# Sequence edits in a minibinder against a short-chain dehydrogenase

The target was a short-chain dehydrogenase from Pseudomonadota.

Target sequence: MSDTQILPPGARSATAAGLTEAAQRGKFALQVCPSCGTVQYPARDVCGHCLHTTLNWQAVADTGVLQATTTLHHSNEPYFQARLPWHIGTVALDCGPFAIAHLPEGGQADEKVRLSLELDAGGVAVLVARPAP

Starting binder sequence: QNYDKKYILIIKFYYQQIKYLQKLYKKLLKKNKSGGGKKKAKKLFKKIKKNTIKDMKYDMRPVINKILQ

Here is the predicted structure of the unmutated complex.
Amino acid sequence: MSDTQILPPGARSATAAGLTEAAQRGKFALQVCPSCGTVQYPARDVCGHCLHTTLNWQAVADTGVLQATTTLHHSNEPYFQARLPWHIGTVALDCGPFAIAHLPEGGQADEKVRLSLELDAGGVAVLVARPAP
Amino acid sequence: QNYDKKYILIIKFYYQQIKYLQKLYKKLLKKNKSGGGKKKAKKLFKKIKKNTIKDMKYDMRPVINKILQ
């Protein structure tokens, strides 16, 4: 049995439910505006570029470049304390937006990464970035 | 407190998203200039802002606790 009894804190909005749905299917998908093609992150109710009111969850390019990283070596939060060191970074996604991603293998600025949507212990999607081959 | 320079960059990303939301609000108001349209634009923006901040806080959970200490 895995040690999954400690759940991660917090919750995503209902608007972001497509991230968890994509993670469940092993897909990297974000909201794409059908009118102008702009990719959204974080999830939105309207296109931030052209204000179109419908956004489609679609497979998008799953590569990007690390912009900044931070490593957490201490936490009073039991979930993260069990998972130290915790590496997190900002990624410039090749599909357009900037996103925050977990870096399970660490990383440094300017490195190329591959993204996935993975379920955390609470069953909620997290963006995960790993070194690209 | 010994801040890693990289915490500042992640916090800056958060504030850049807040500025993006302000710009989005201006677009919504411009598109909905009538009094009834302005009320609808304000309501929609409030929802978008709330949801955007909630989702970013989820991504920033490990860093927010460190920064707030």

All structures, and the effect of every edit, were computed predictions rather than measurements.

## Helix 2 and the loop that follows it

The first candidate, Y58E with K66L, ranked lower than the starting design. Binder Y58 had lain against target G10, A11, R12 and V124 and hydrogen-bonded to target D120. Glutamate bonded to the target A11 backbone but lost V124 and D120, while L66 in the binder's tail reached target H74, S75 and N76. An acid probably suited the site near D120 less than a ring did, although the edits were not separated.

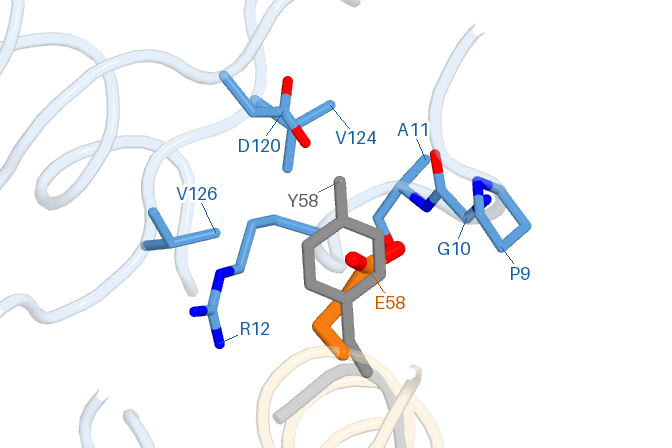
Y58E near target R12, D120 and V124, with the old side chain in gray, the new one in orange and target residues in blue. Only one of the repeated predictions is pictured each time, with dashes for its possible hydrogen bonds; only those that persist from model to model count as bonds in the text.

Y58F with D59Y left the ranking about unchanged, so the starting design remained the current lead. Binder F58 lost the bond to target D120 but kept the ring's packing and added target V126. Binder Y59 replaced a salt bridge to target R12 with a hydrogen bond and still bonded to target Y41. Retaining these partners may have made the pair tolerable.

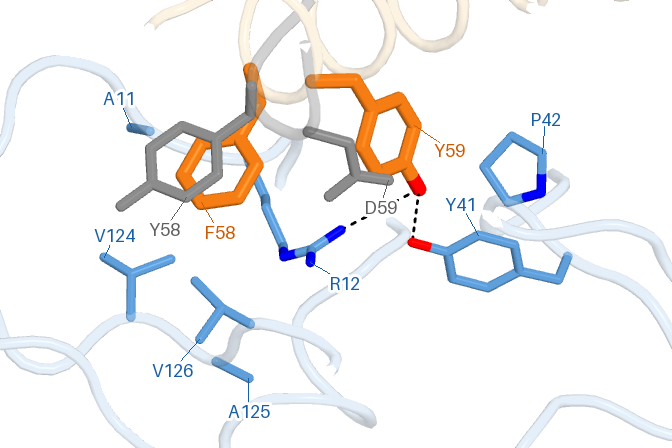
Y58F and D59Y with target R12, Y41, V124 and V126.

P62Q with Q69T was predicted to be harmless but was not kept. Just past helix 2, binder Q62 covered target F80, W86 and I88 as proline had, and also reached L72. The binder's last residue had only grazed target N76, so T69 had little to lose.

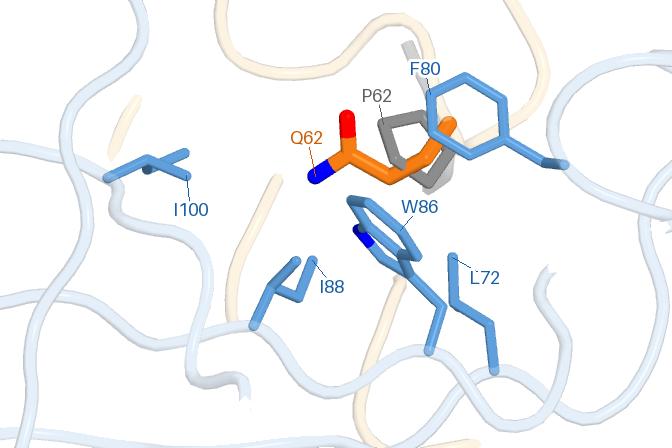
P62Q among target L72, F80, W86 and I88.

Predicted affinity fell with F13M, D55F, N65K and Q69S. Binder D55 had hydrogen-bonded to the backbone and side chain of target S13, which a phenyl ring cannot do; F55 instead lay against a patch including target A16, L19 and Y41. Binder M13 kept the old ring's partners, K65 formed a salt bridge with target E77, and S69 was free. The lost S13 bonds were a plausible cause.

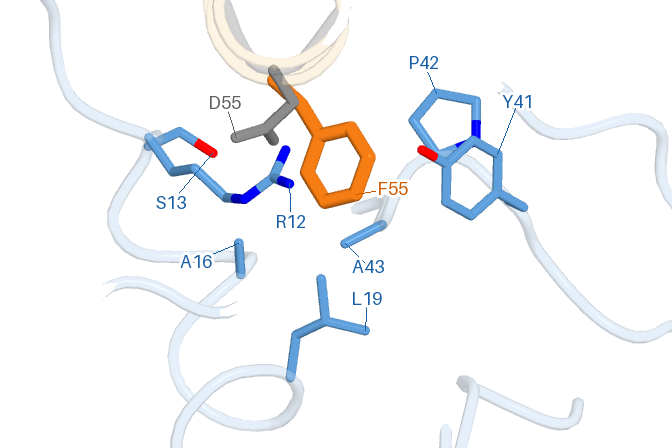
D55F beside target S13, A16, L19 and Y41.

## The binder's helices against the target's strands and loops

Y7R, I10Q, F13M and Q69S together ranked level with the current lead and were not adopted. On helix 1, binder M13 stayed on target F98 and I100 and exchanged A99 for T90, suggesting that another sizeable hydrophobic side chain could serve on these strands. The other new residues made no lasting contact.

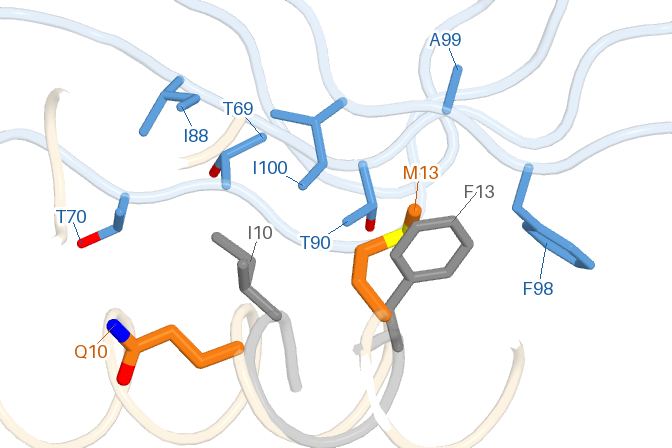
F13M and I10Q facing target I88, T90, F98 and I100.

The combination of D59V, M60G, R61V and P62Y was a predicted loss. The binder's new valines could not reproduce the salt bridges from D59 to target R12 and from R61 to target D120. Binder G60 lost target I100, and Y62 retained only target F80. With both charge pairing and packing reduced at the end of helix 2, no single edit could be blamed.

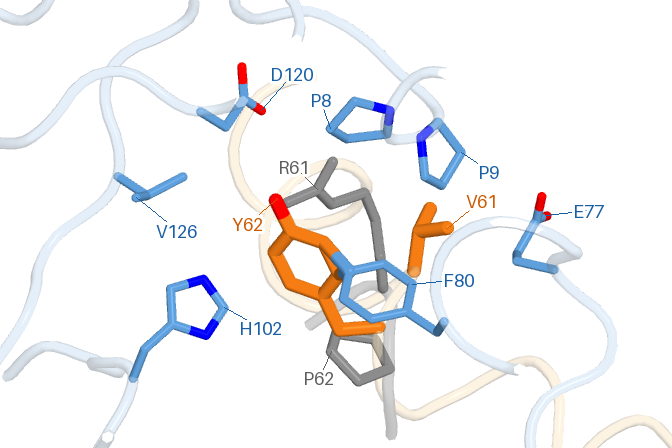
P62Y and R61V near target P9, E77, F80 and D120.

I10S with K54W was predicted to impair binding. Binder I10 had only brushed target I88 and I100, and serine made no stable contact. Binder W54 stayed against target R12 and S13 and bonded to the A11 backbone. Nearby, binder N51 and D55 lost packing on target S13, hinting that the bulky indole disturbed the fit against this loop.

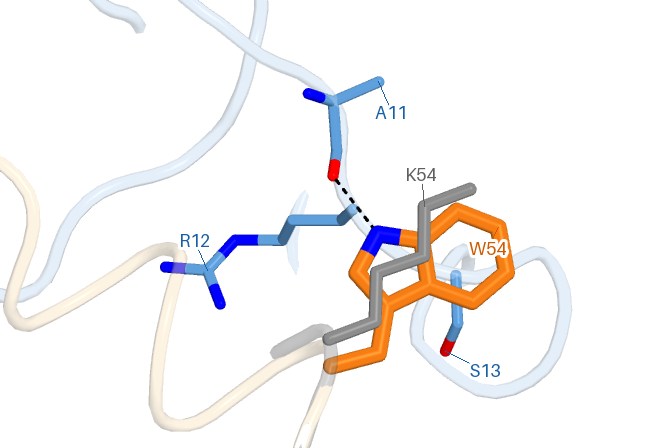
K54W alongside target A11, R12 and S13.

The candidate carrying L9K and D59L ranked lower. Binder K9 rested on target A68 just as leucine had. Binder L59 still touched target Y41 but could neither hydrogen-bond to it nor pair with target R12, which made the missing carboxylate the likelier explanation.

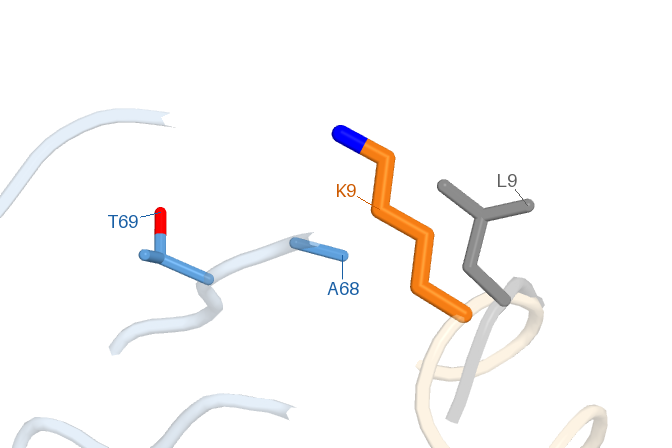
L9K next to target A68 and T69.

N51D with R61P ranked higher and became the current lead. Binder D51 kept its packing on target S13 and its bond to T15, and binder K47 gained a bond to target T15 as well. However, D51 sat close to the like-charged target D45, and P61 gave up the arginine's contacts with target P9, F80 and D120. The contacts did not readily explain the gain.

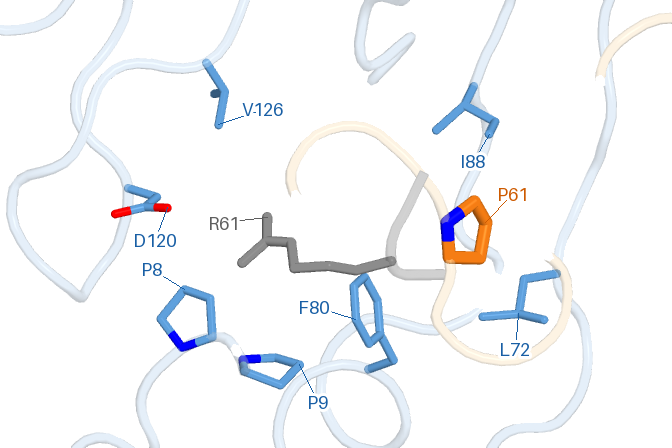
R61P with target P9, F80 and D120.

## The surface around target R12, Y41 and I100

D59E with M60Y was predicted to be harmful relative to the new lead. Binder E59 preserved the salt bridge to target R12 and the bond to Y41, though it left I100. Binder Y60 kept methionine's contact with target I100 and added I88 and backbone bonds to I100 and A101. The larger side chains may have fitted less comfortably, but the contacts showed no clear cause.

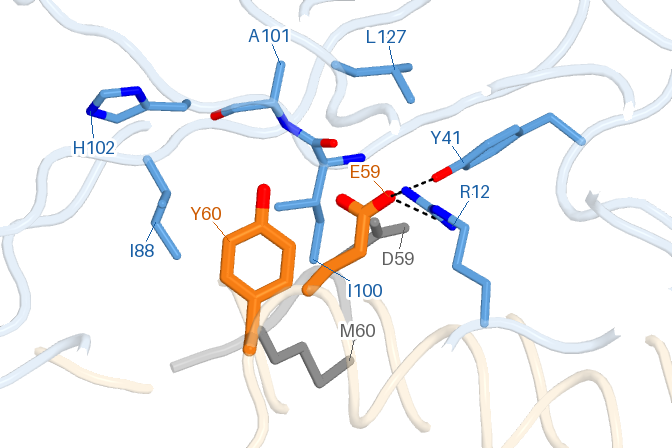
D59E and M60Y near target R12, Y41, I100 and A101.

Y7R, F13V, Q17R and D59N lowered predicted affinity. Binder V13 reached only target T90, losing F98, A99 and I100, while N59 left target R12 and Y41 for a site around Y79 and D120. Binder R17 traded a bond to target R44 for backbone bonds to Y41 and F98, and R7 remained marginal. Either the smaller side chain at 13 or the lost charge at 59 could have contributed.

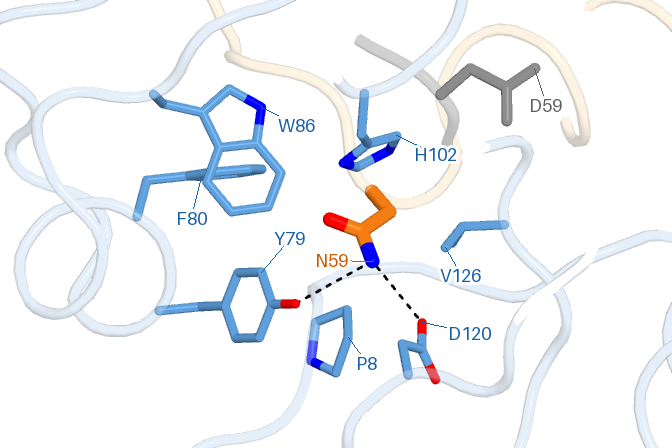
D59N near target Y79, H102 and D120, with the old binder laid onto the new pose.

K27S with Y58E produced a large predicted loss. Binder K27 had hydrogen-bonded to the backbone of target G48 and H49, whereas the short serine kept only its contact with L51. Binder E58 put a negative charge near target D120, where tyrosine had made a hydrogen bond. Both candidates containing Y58E had thus ranked lower, consistent with a poor site for an acid.

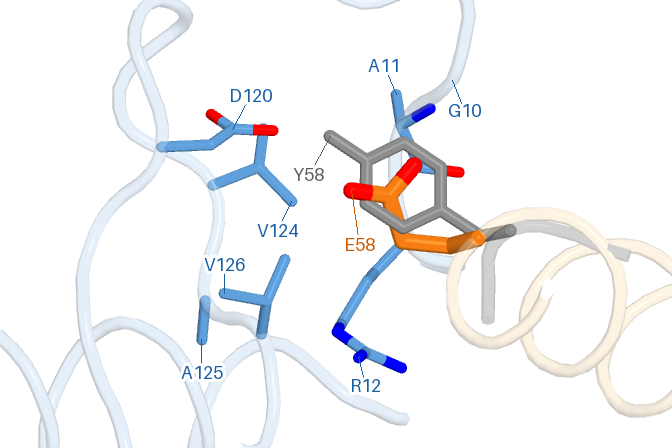
Y58E beside target A11, R12, D120 and V124.

A candidate with K47R, D55N, Y58F and D59W ranked below the current lead. The binder shifted: F58 moved to target I100, and W59 left target R12 and Y41 for P9, L72 and F80. Binder N55 kept its bonds to target S13 without the salt bridge to R12, and R47 held target D45 but lost T15. Since F58 had been tolerated earlier, removing both acids near R12 was a reasonable suspect.

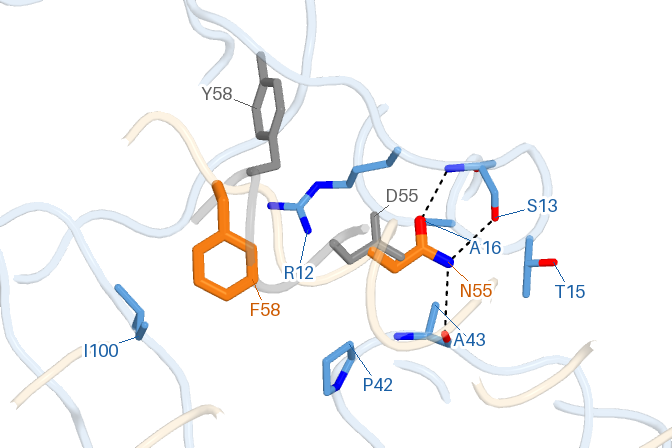
D55N and Y58F with target R12, S13, A43 and I100.

Predicted affinity rose with L9R, F13W, Q17N and P61R, and this candidate became the current lead. Binder W13 lay on target F98 and I100 and hydrogen-bonded to the F98 backbone, as an indole can and a phenyl ring cannot. The restored R61 recovered target P9, F80 and the D120 salt bridge. Binder R9 stayed on target A68, while N17 lost the bond to target R44. W13 and R61 were plausible contributors, but neither was isolated, and an earlier gain had come with R61 removed.

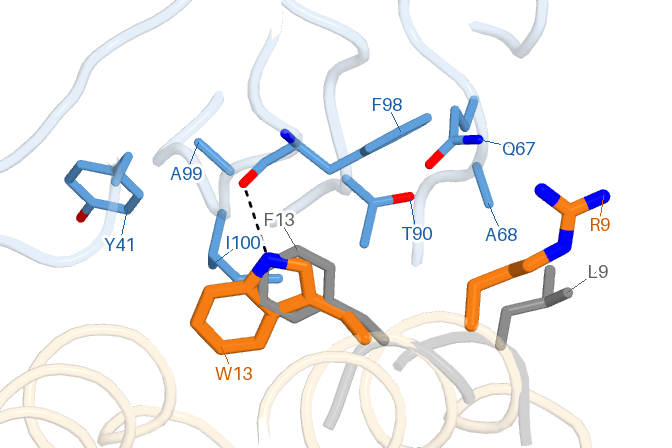
F13W and L9R facing target A68, T90, F98 and I100.

## Helix 2 and the binder's flanking loops

L44P, I48E, D55E and V63Q together ranked far lower. Binder P44 put a helix-breaking residue into helix 2, where leucine had made only slight contact, and E48 brought a like charge close to target D45. Binder E55 retained the bonds to target S13, and Q63 bonded to the target H74 backbone. On helix 1, W13 and K27 lost their bonds to target F98 and G48, respectively, suggesting a wider disturbance.

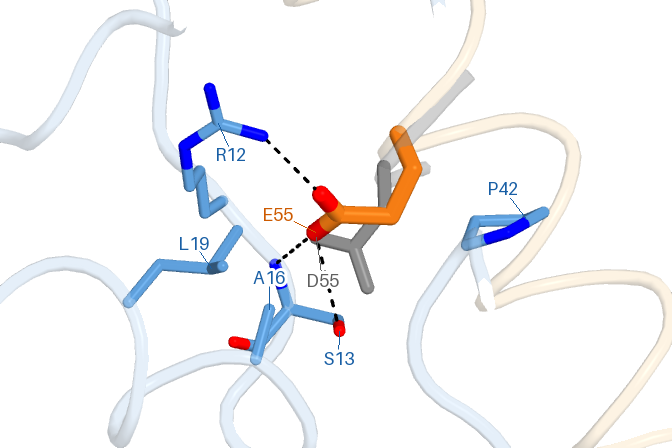
D55E among target R12, S13 and P42.

N2S with S34G made no appreciable difference to predicted binding, and the current lead was retained. Both positions lay in binder loops and had no persistent contact with the target before or after.

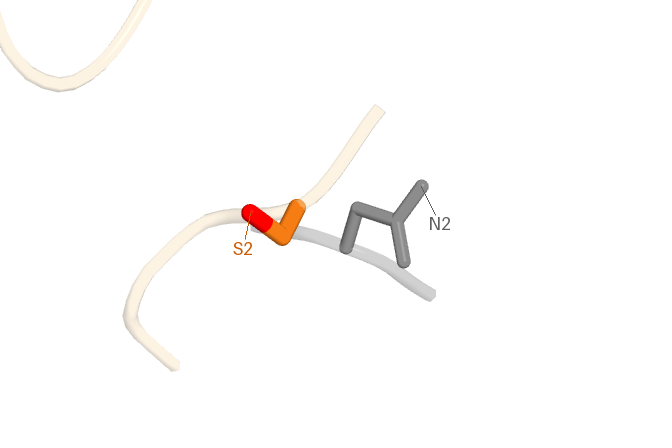
N2S, with no target residue close enough to be drawn.

K6L with I64K was predicted to be neutral and was not carried forward. Binder L6 settled on target A68, T69, T70 and G89, where lysine had only skimmed the surface, and K64 formed a new salt bridge with target E77. Binder T52, D55 and K66 lost some packing, which may have offset these additions.

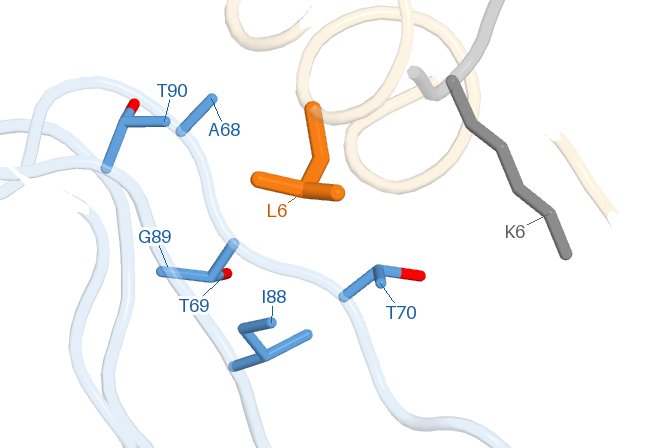
K6L near target A68, T69, T70 and G89, with the old binder laid onto the new pose.

Predicted affinity fell sharply with R9N, K54L, D59I and P62R. Binder I59 lost the polar links to target R12 and Y41, and L54 lost target A11. Binder R62 left target W86 and I88 and paired with D120, while its neighbor R61 let go of target P9. New bonds from binder N9 to target T70 and T90 apparently did not compensate.

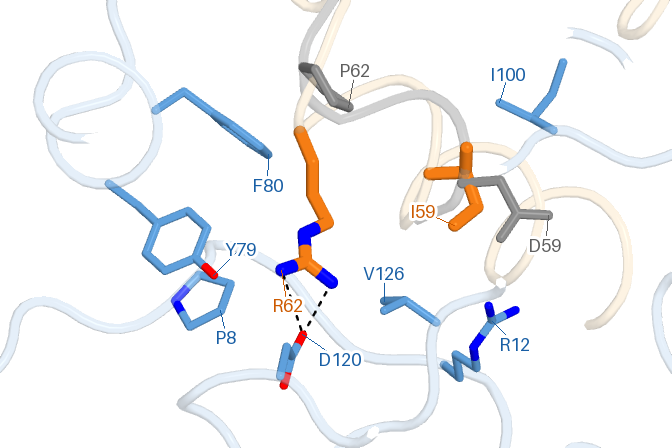
P62R and D59I with target R12, F80, I100 and D120.

## The whole interface

The best design carried L9R, F13W, Q17N and N51D, with position 61 back at its original arginine. It ranked far higher than the starting design, and its interface was predicted with confidence.

Final binder sequence: QNYDKKYIRIIKWYYQNIKYLQKLYKKLLKKNKSGGGKKKAKKLFKKIKKDTIKDMKYDMRPVINKILQ

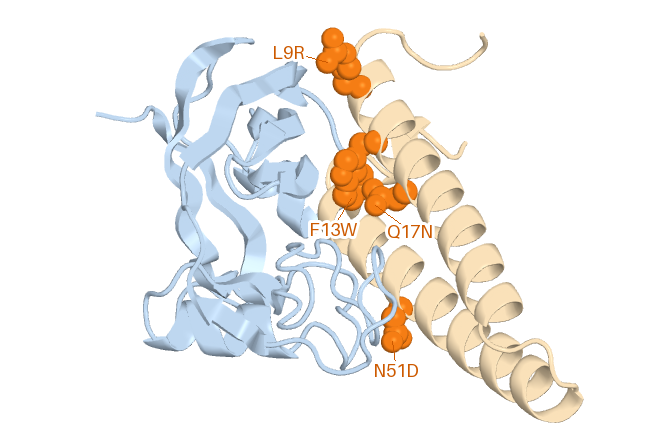
The final complex, with the target in pale blue, the binder in pale orange and side chains that differ from the start as orange spheres.

Because edits always came in groups, preferences at single positions remained inferences. On binder helix 2, the predictions favored short acids: D55 bonding to target S13, and D59 pairing with target R12 and bonding to Y41. Of the replacements at 59, only tyrosine appeared in a candidate that held its rank. They also favored an aromatic ring at binder 58, against target G10 to R12 and V124. In the best design, binder K47, D51 and K54 lined the same target loop, R61 paired with target D120, and P62 covered target F80, W86 and I88, although 61 and 62 tolerated some change.

On helix 1, the predictions favored a large hydrophobic side chain at binder 13 over target F98 and I100, with tryptophan in the best design, while Y20 and K27 supplied long hydrogen-bond donors to the target backbone around G48. They disfavored candidates with aliphatic residues at 59, replacements of D55 or K54, glutamate at 58, a small residue at 13 or 27, or proline at 44 combined with an acid at 48. Extra contacts at the edge of the interface were not enough to bring a predicted gain.